Tuning a nanobody against a HIT domain protein

The target is a HIT (histidine triad) domain-containing protein from the bacterial candidate phyla. The site combines a helix near its N-terminus, the loop that follows, and neighboring loops and strands.

Target sequence: MTKNDCLFCKIINNEIPNYRVYEDEEFIAFLDAFPAVEGYTLVVPKKHYRWVWDVENIGRYFEVCQKIAKHYQKVTGDDRVYSMIIGEEVPHAHIRIIPGNDESFNEKFYKFLEATQTKDMLAEDKAKEMLKKFKL

Starting nanobody: QVKLQESGGGLVQPGESLTLSCAVSVRDFSKYYLGWYRQAPGKQREMVASIMNDDFKAYLDSVKGRFTVSRDNTKNTVKLQMNSLKPEDTAIYYCNALYIGFSEAYEYWGQGTQVTVSS

Folding the sequences together gives this model.
């Protein structure tokens, strides 16, 4: 067992059936078993990292994601390919690659994004306080 | 409350067969990966077989061709047909049910059933 009870480590080791769309020495990509849209894909490092931001070869990781996304643009004939990095539910770094050609999914997703926005423009005094805390 | 109940273990001679069965009390059973794991004394637990559907299965190399995993989504059961049993197959066999959703994952284990293959 790949052992910290990590579900994606089980997939990497073929303990759980999976449909691999890409694999190299450092990364694997597989289809979601219950995809919200056709082609819904997870891209994960073979080495166990907790977060995407912890991945040592993160440039190569994003190059792999780019290759997959460009291939999906060609396959679908649609330039839209969405991506999300959340990572709460399985504690193994993963990037979602989501073909953007399903309008039913897109409408629900856009409504969610709209619902999370504040209605008021960011005030100057609040912005100055944020910059003190967050500016690099 | 989720419960996994294994049955069908026992003592057999080499070359004989056993069928393990597991009743799984979950909602939306068809959305779960199901599997069988085993643990022999002094060894780490290992995957024996796993199944999502009839065309989507995985097996431990040493049991390929001898063991068959199947599921019945109307009865919420997963079965392991074990043919040509060998002494090295002696272990406690555990049923496993695994759900990986968009925002949540659940894993459940049974209590295990003993399979003993004597010489």
């Amino acid at each position: 067992m790949t052992k910290n009870d990590c579900l994606f480590c089980k997939i990497i080791n073929n303990e759980i059936p999976n449909y691999r769309v890409y694999e190299d020495e450092e990364f694997i990509a597989f289809l979601d078993a219950f995809p919200a849209v056709e082609g819904y894909t997870l891209v994960v490092p073979k080495k166990h990292y907790r977060w995407v931001w912890d991945v040592e070869n993160i440039g190569r990781y994003f190059e792999v994601c780019q290759k997959i996304a460009k291939h999906y643009q060609k396959v679908t004939g649609d330039d839209r390919v969405y991506s999300m990095i959340i990572g709460e539910e399985v504690p193994h770094a993963h990037i979602r690659i989501i073909p953007g050609n399903d309008e039913s999914f897109n409408e629900k997703f856009y409504k969610f994004l709209e619902a999370t926005q504040t209605k008021d423009m960011l005030a100057e005094d609040k912005a100055k306080e944020m910059l003190k805390k967050f500016k690099l | 409350q989720v419960k996994l109940q294994e049955s069908g273990g026992g003592l057999v001679q080499p070359g004989e067969s056993l069928t393990l069965s597991c009743a799984v009390s979950v909602r939306d059973f068809s959305k779960y990966y199901l599997g069988w794991y085993r643990q022999a004394p002094g060894k780490q637990r290992e995957m024996v077989a796993s199944i999502m559907n009839d065309d989507f299965k995985a097996y431990l190399d040493s049991v390929k061709g001898r063991f068959t995993v199947s599921r019945d989504n109307t009865k919420n059961t997963v079965k392991l047909q074990m043919n040509s049993l060998k002494p090295e197959d002696t272990a406690i066999y555990y049923c496993n049910a695994l759900y990986i959703g968009f925002s949540e994952a659940y894993e459940y284990w049974g209590q295990g059933t003993q399979v003993t293959v004597s010489s």

Numbering runs sequentially along each chain, with no antibody scheme. The target offers nonpolar side chains such as Leu7, Ile16, Pro17, Phe34 and Met84, alongside charged Lys10, Glu15 and Arg96. All structures and binding outcomes here are computed, with no experiment behind them. Each trial modifies the baseline, meaning the best design so far, and only improvements are carried forward.

Trial 1. Phe102Asn replaces a CDR3 residue that rests against target Tyr40, Met84 and Arg96 and hydrogen-bonds to Arg96 through its backbone. Predicted affinity is lower than the baseline's. No reliable binding mode emerges, but a small polar amide is probably a poor substitute for the ring's nonpolar surface.

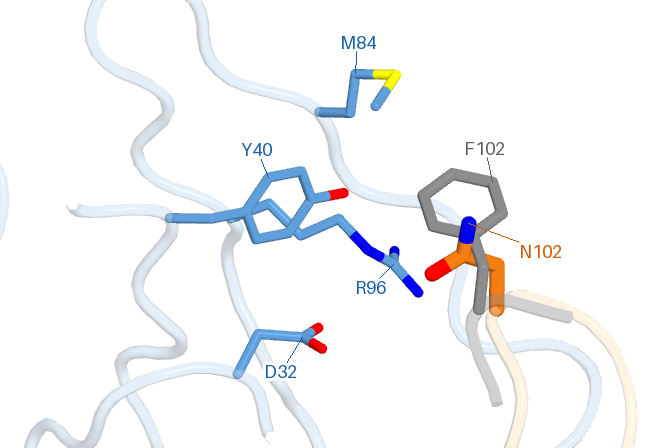
Phe102Asn, with the old side chain gray, the new one orange, and target Asp32, Tyr40, Met84 and Arg96 blue. Here and below, any dashes link polar atoms that lie close in one sampled model; the description keeps to bonds found in a majority of the models.

Trial 2. Ser50Ala alters a CDR2 serine that hydrogen-bonds to the backbone of target Glu15. Binding is expected to decrease. The complex is uncertain, but since only a hydroxyl is removed, losing that bond is the likely cause.

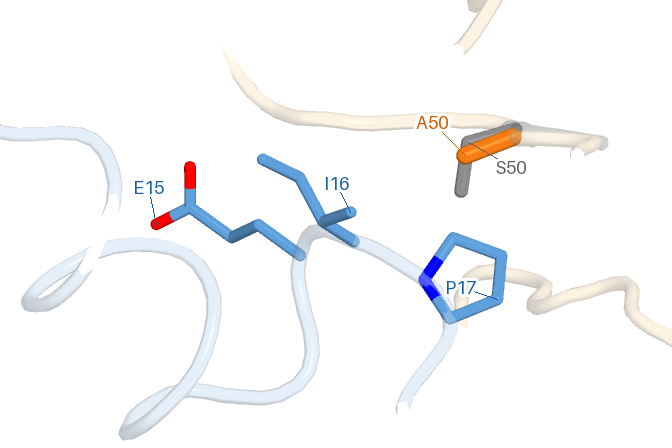
Ser50Ala beside target Glu15, Ile16 and Pro17.

Trial 3. Tyr33Gln and Phe56Glu replace a CDR1 ring touching target Ile16, Pro17 and Ala33 and a CDR2 ring touching Pro17, Asn18 and Tyr19. Modelled binding worsens, and the nanobody cannot be placed confidently. Polar side chains may cover the proline region poorly, though neither substitution can be singled out.

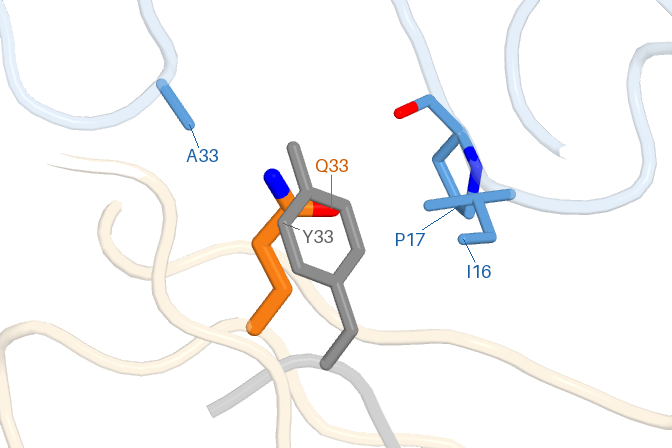
Tyr33Gln beside target Ile16, Pro17 and Ala33.

Trial 4. Ser50Arg, Lys57His and Ile100Met change the serine bonded to target Glu15, a CDR2 lysine grazing Pro17, and a CDR3 isoleucine against Leu7. The prediction suggests they leave affinity lower. There is no dependable structure to inspect, but losing the serine could be enough.

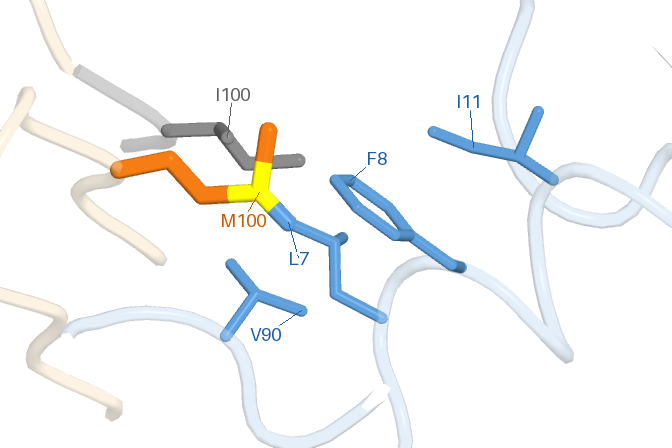
Ile100Met near target Leu7, Phe8, Ile11 and Val90.

Trial 5. Lys31Arg changes a CDR1 residue lying on target Phe34, while Phe56Gly removes the ring against Pro17, Asn18 and Tyr19. The nanobody is predicted to hold the target more firmly, so both enter the baseline. Arg31 keeps the Phe34 contact, and Gly56 only brushes Pro17 and Tyr19. Binder Met52 shifts from Phe34 to Pro17, Tyr19 and Ala33, while binder Tyr33 loses its packing on Pro17 and Ala33. Removing the ring may let CDR2 settle differently, although the arginine could also contribute.

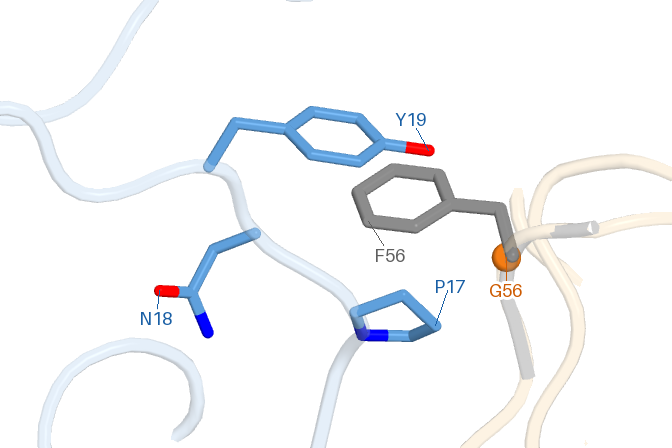
Phe56Gly beside target Pro17, Asn18 and Tyr19.

Trial 6. Lys57Tyr in CDR2 and Ser103Ala in CDR3 alter residues that skim target Pro17 and Glu89, respectively. Computed affinity falls below the baseline's. No trustworthy pose results, and such faint original contacts do not explain the loss.

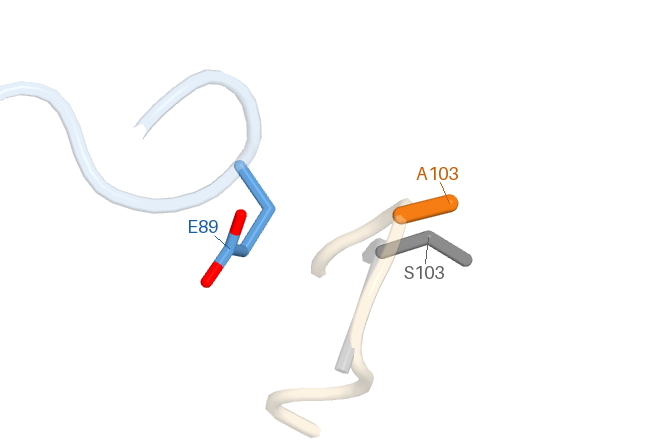
Ser103Ala near target Glu89.

Trial 7. Ser50Leu replaces the hydrogen-bond partner of target Glu15, and Ala105His enlarges a CDR3 residue lightly touching Leu7, Glu89 and Val90. Binding is expected to drop sharply. The geometry is unresolved, but added bulk at either position may compound the missing hydroxyl.

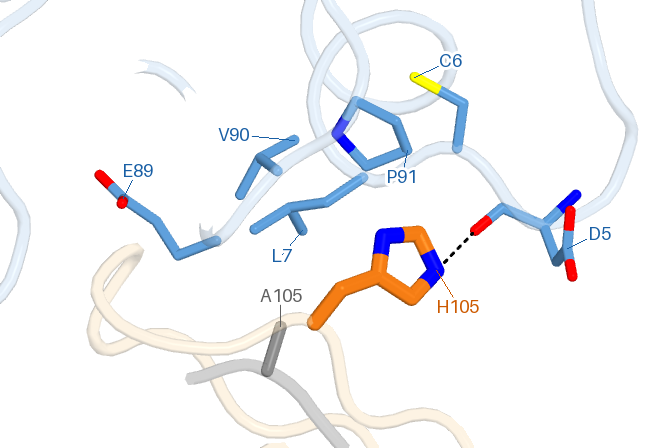
Ala105His among target Asp5, Cys6, Leu7, Glu89, Val90 and Pro91.

Trial 8. Leu98Ala shortens a CDR3 side chain pressed against target Leu7 and Ile16. Modelled binding improves greatly, and Ala98 joins the baseline. The alanine just grazes Leu7, and binder Ala58 loses its packing on Pro17, so the contacts do not account for the gain. Perhaps the leucine crowds the interface and keeps its neighbors from seating well.

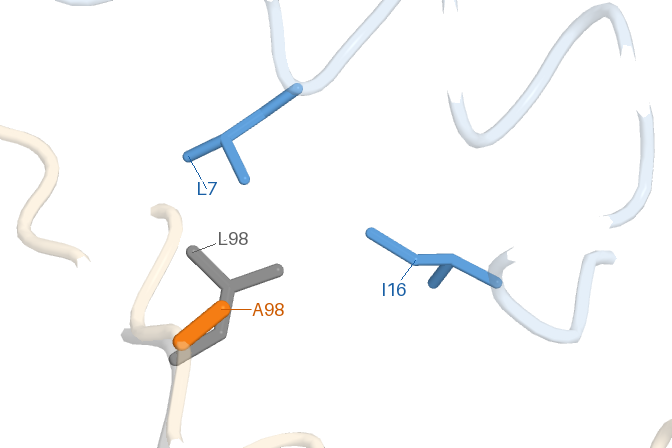
Leu98Ala beside target Leu7 and Ile16.

Trial 9. Ala58Leu extends a CDR2 residue that scarcely reaches target Asn14 and Pro17. This seems to leave predicted affinity about where it was, so the baseline stands. Leu58 nestles against Asn14, Ile16 and Pro17, and binder Ser50 also meets Pro17. The leucine apparently fits, but extra contact need not mean a better interface.

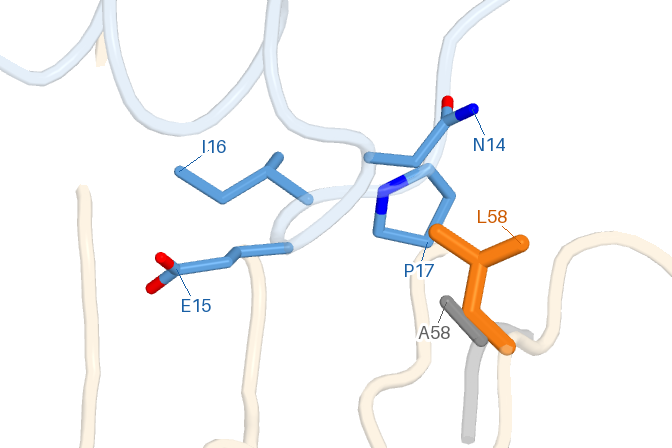
Ala58Leu beside target Asn14, Glu15, Ile16 and Pro17.

Trial 10. Met52Ala, Asp54Gly and Ala58Leu all fall in CDR2. Met52 lies against target Pro17, Tyr19 and Ala33, Asp54 has no stable contact, and Ala58 skims Asn14 and Pro17. The modelled grip is firmer, and all three enter the baseline. Ala52 retains Pro17, Gly54 remains without a steady partner, and Leu58 covers Asn14, Ile16 and Pro17. Binder Tyr33 regains Pro17, and binder Tyr99 now meets Phe34. Since Ala58Leu alone is neutral, the gain probably requires one or both of the smaller residues, perhaps by relaxing the loop.

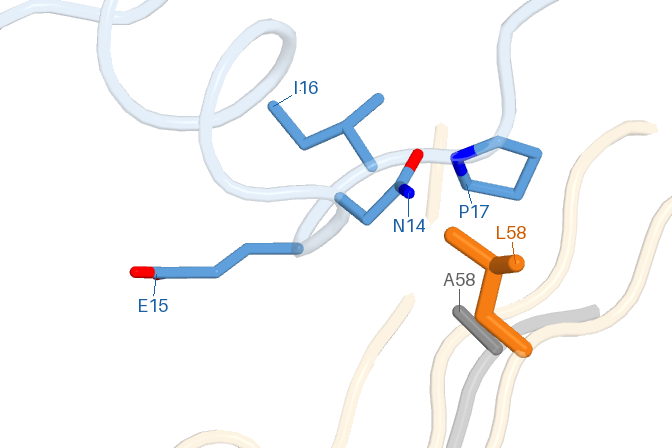
Ala58Leu with target Asn14, Glu15, Ile16 and Pro17.

Trial 11. Arg31Asn and Tyr99Asp replace the CDR1 and CDR3 residues on target Phe34, while Tyr33Ile replaces the ring on Ile16 and Pro17. Predicted affinity is far lower, with no convincing pose. Short polar groups would cover Phe34 poorly, though the change at binder position 33 may matter too.

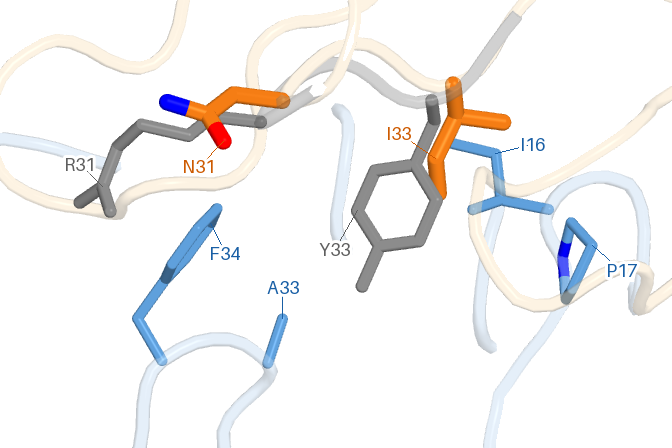
Tyr33Ile and Arg31Asn near target Ile16, Pro17, Ala33 and Phe34.

Trial 12. Ser50Thr adds a methyl to the partner of target Glu15, and Gly101Leu changes a CDR3 glycine that brushes Phe34 and Glu89. Binding is expected to decrease greatly. Thr50 keeps the hydrogen bond, while Leu101 only grazes Glu89. Binder Leu58 gains Glu15, and binder Tyr33 loses Pro17. With the bond intact, a plausible explanation is that CDR3 needs glycine's small size or backbone freedom.

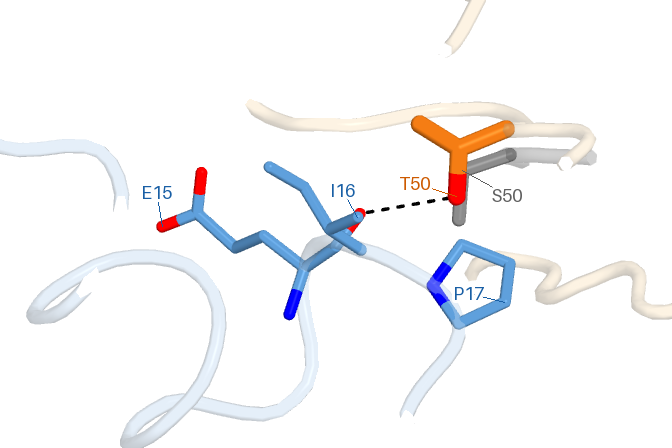
Ser50Thr beside target Glu15, Ile16 and Pro17.

Trial 13. Ser50Thr, again at the bond to target Glu15, comes with Phe102Val, which replaces a ring now against Met84, Ile86 and Arg96. Modelled binding holds about level, and neither is kept. Thr50 preserves the bond, binder Leu58 gains Glu15, and Val102 lightly touches Tyr40, Glu89 and Arg96. A smaller nonpolar residue thus seems tolerable at 102, at least in this pairing. The result also points to Gly101Leu as the likely problem in trial 12.

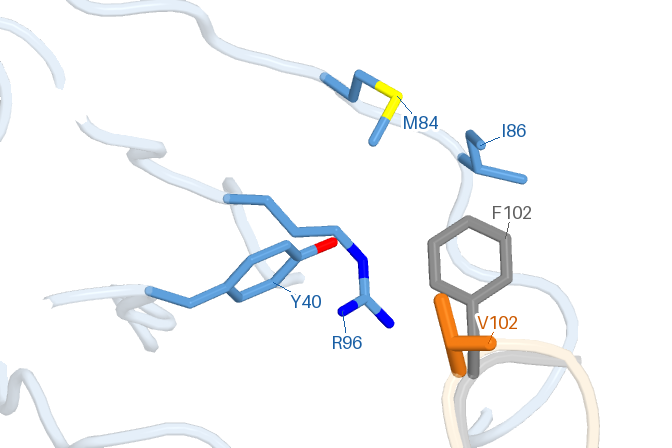
Phe102Val near target Tyr40, Met84, Ile86 and Arg96.

Trial 14. Tyr99Gly removes the CDR3 ring lying on target Phe34. This appears to leave predicted affinity much lower. Gly99 makes no lasting contact, binder Phe102 loses Met84 and Arg96, and binder Tyr33 trades Pro17 for Leu7. Binder Tyr37 gains a hydrogen bond to Lys10, and binder Ile100 meets Glu89. Such scattered changes suggest that the tyrosine supports the loop's shape as well as covering Phe34.

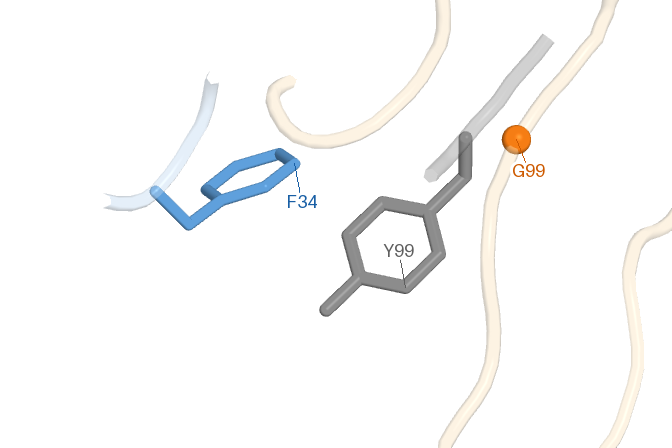
Tyr99Gly beside target Phe34.

Trial 15. Arg31Trp, Ser50Val and Phe102Ser alter, respectively, the contact with target Phe34, the bond to Glu15, and the packing against Met84, Ile86 and Arg96. The nanobody is predicted to hold far less firmly, and its placement is uncertain. Valine lacks the hydroxyl and serine makes position 102 polar, both echoing earlier losses, but the three effects cannot be separated.

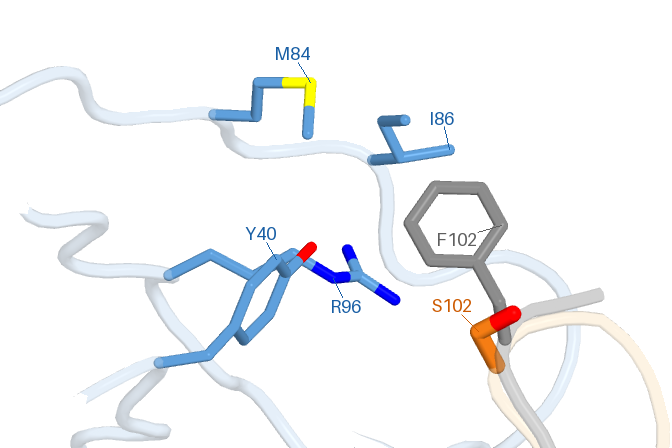
Phe102Ser near target Tyr40, Met84, Ile86 and Arg96.

Trial 16. Ser50Tyr puts a ring in place of the serine bonded to target Glu15. Computed affinity is far below the baseline's. Tyr50 lies against Ile16 and Pro17 but loses the bond, while binder Leu58 gains Glu15 and the backbone of binder Phe102 bonds to Arg96. Tyrosine's hydroxyl presumably sits too far out to do the serine's job, and the new contacts do not compensate.

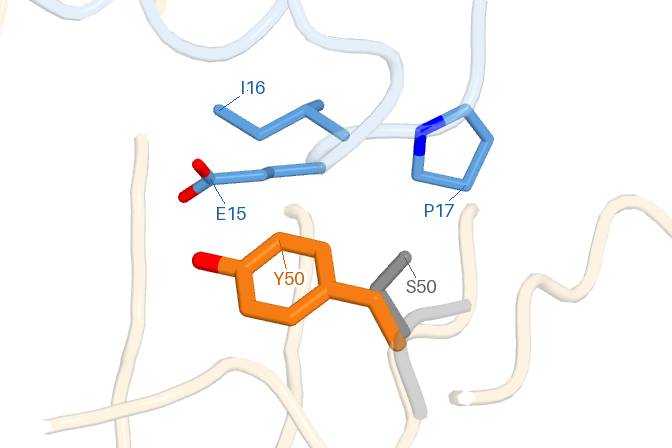
Ser50Tyr beside target Glu15, Ile16 and Pro17.

Trial 17. Arg31Phe and Tyr33Val change the CDR1 contacts with target Phe34, Ile16 and Pro17, while Glu107Trp replaces a CDR3 glutamate that touches Leu7 and forms a salt bridge with Lys10. Binding is expected to fall steeply, and no reliable complex emerges. Losing the charge pair and the tyrosine ring are both plausible causes, but neither is isolated.

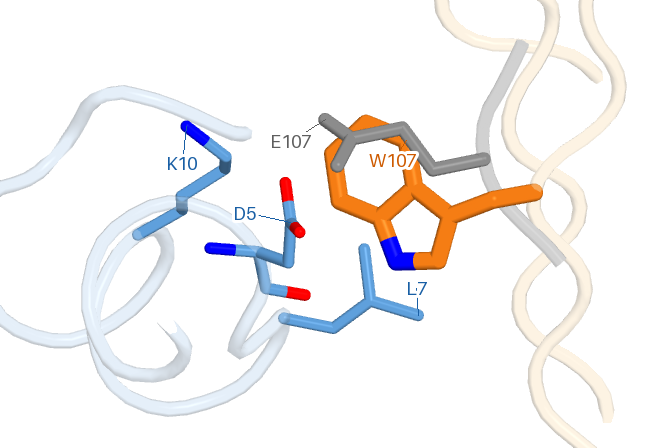
Glu107Trp near target Asp5, Leu7 and Lys10.

The best design is the trial 10 baseline, carrying Lys31Arg, Met52Ala, Asp54Gly, Phe56Gly, Ala58Leu and Leu98Ala. Its interface is confidently modelled, and its predicted binding is far better than the starting nanobody's.

Final sequence: QVKLQESGGGLVQPGESLTLSCAVSVRDFSRYYLGWYRQAPGKQREMVASIANGDGKLYLDSVKGRFTVSRDNTKNTVKLQMNSLKPEDTAIYYCNAAYIGFSEAYEYWGQGTQVTVSS

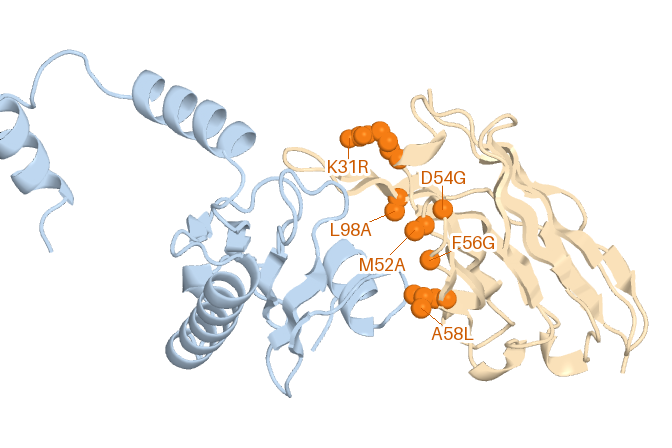
The final complex, with the target pale blue, the binder pale orange, and side chains that differ from the start as orange spheres.

The predictions favor a small hydroxyl residue at binder position 50, serine or apparently threonine, bonded to the backbone of target Glu15. Binder Tyr33, Ala52 and Leu58 cover the target loop around Pro17, while framework Tyr37 hydrogen-bonds to Glu15 and framework Met47 rests against it. Target Phe34 is covered by the binder's long Arg31 and aromatic Tyr99. CDR3 also places Ile100 on target Leu7 and Phe8, nonpolar Phe102 on Met84, Ile86 and Arg96, and acidic Glu107 opposite Lys10.

They also favor less bulk in places: clearly alanine at 98, probably glycine at 101, and a slimmer CDR2, although those CDR2 substitutions appear only in combinations. The changes to avoid are a bulky or hydroxyl-free residue at 50, a small polar one at 102, and loss of the side chain at 99. Replacing Tyr33 also looks risky, though it is never tested alone.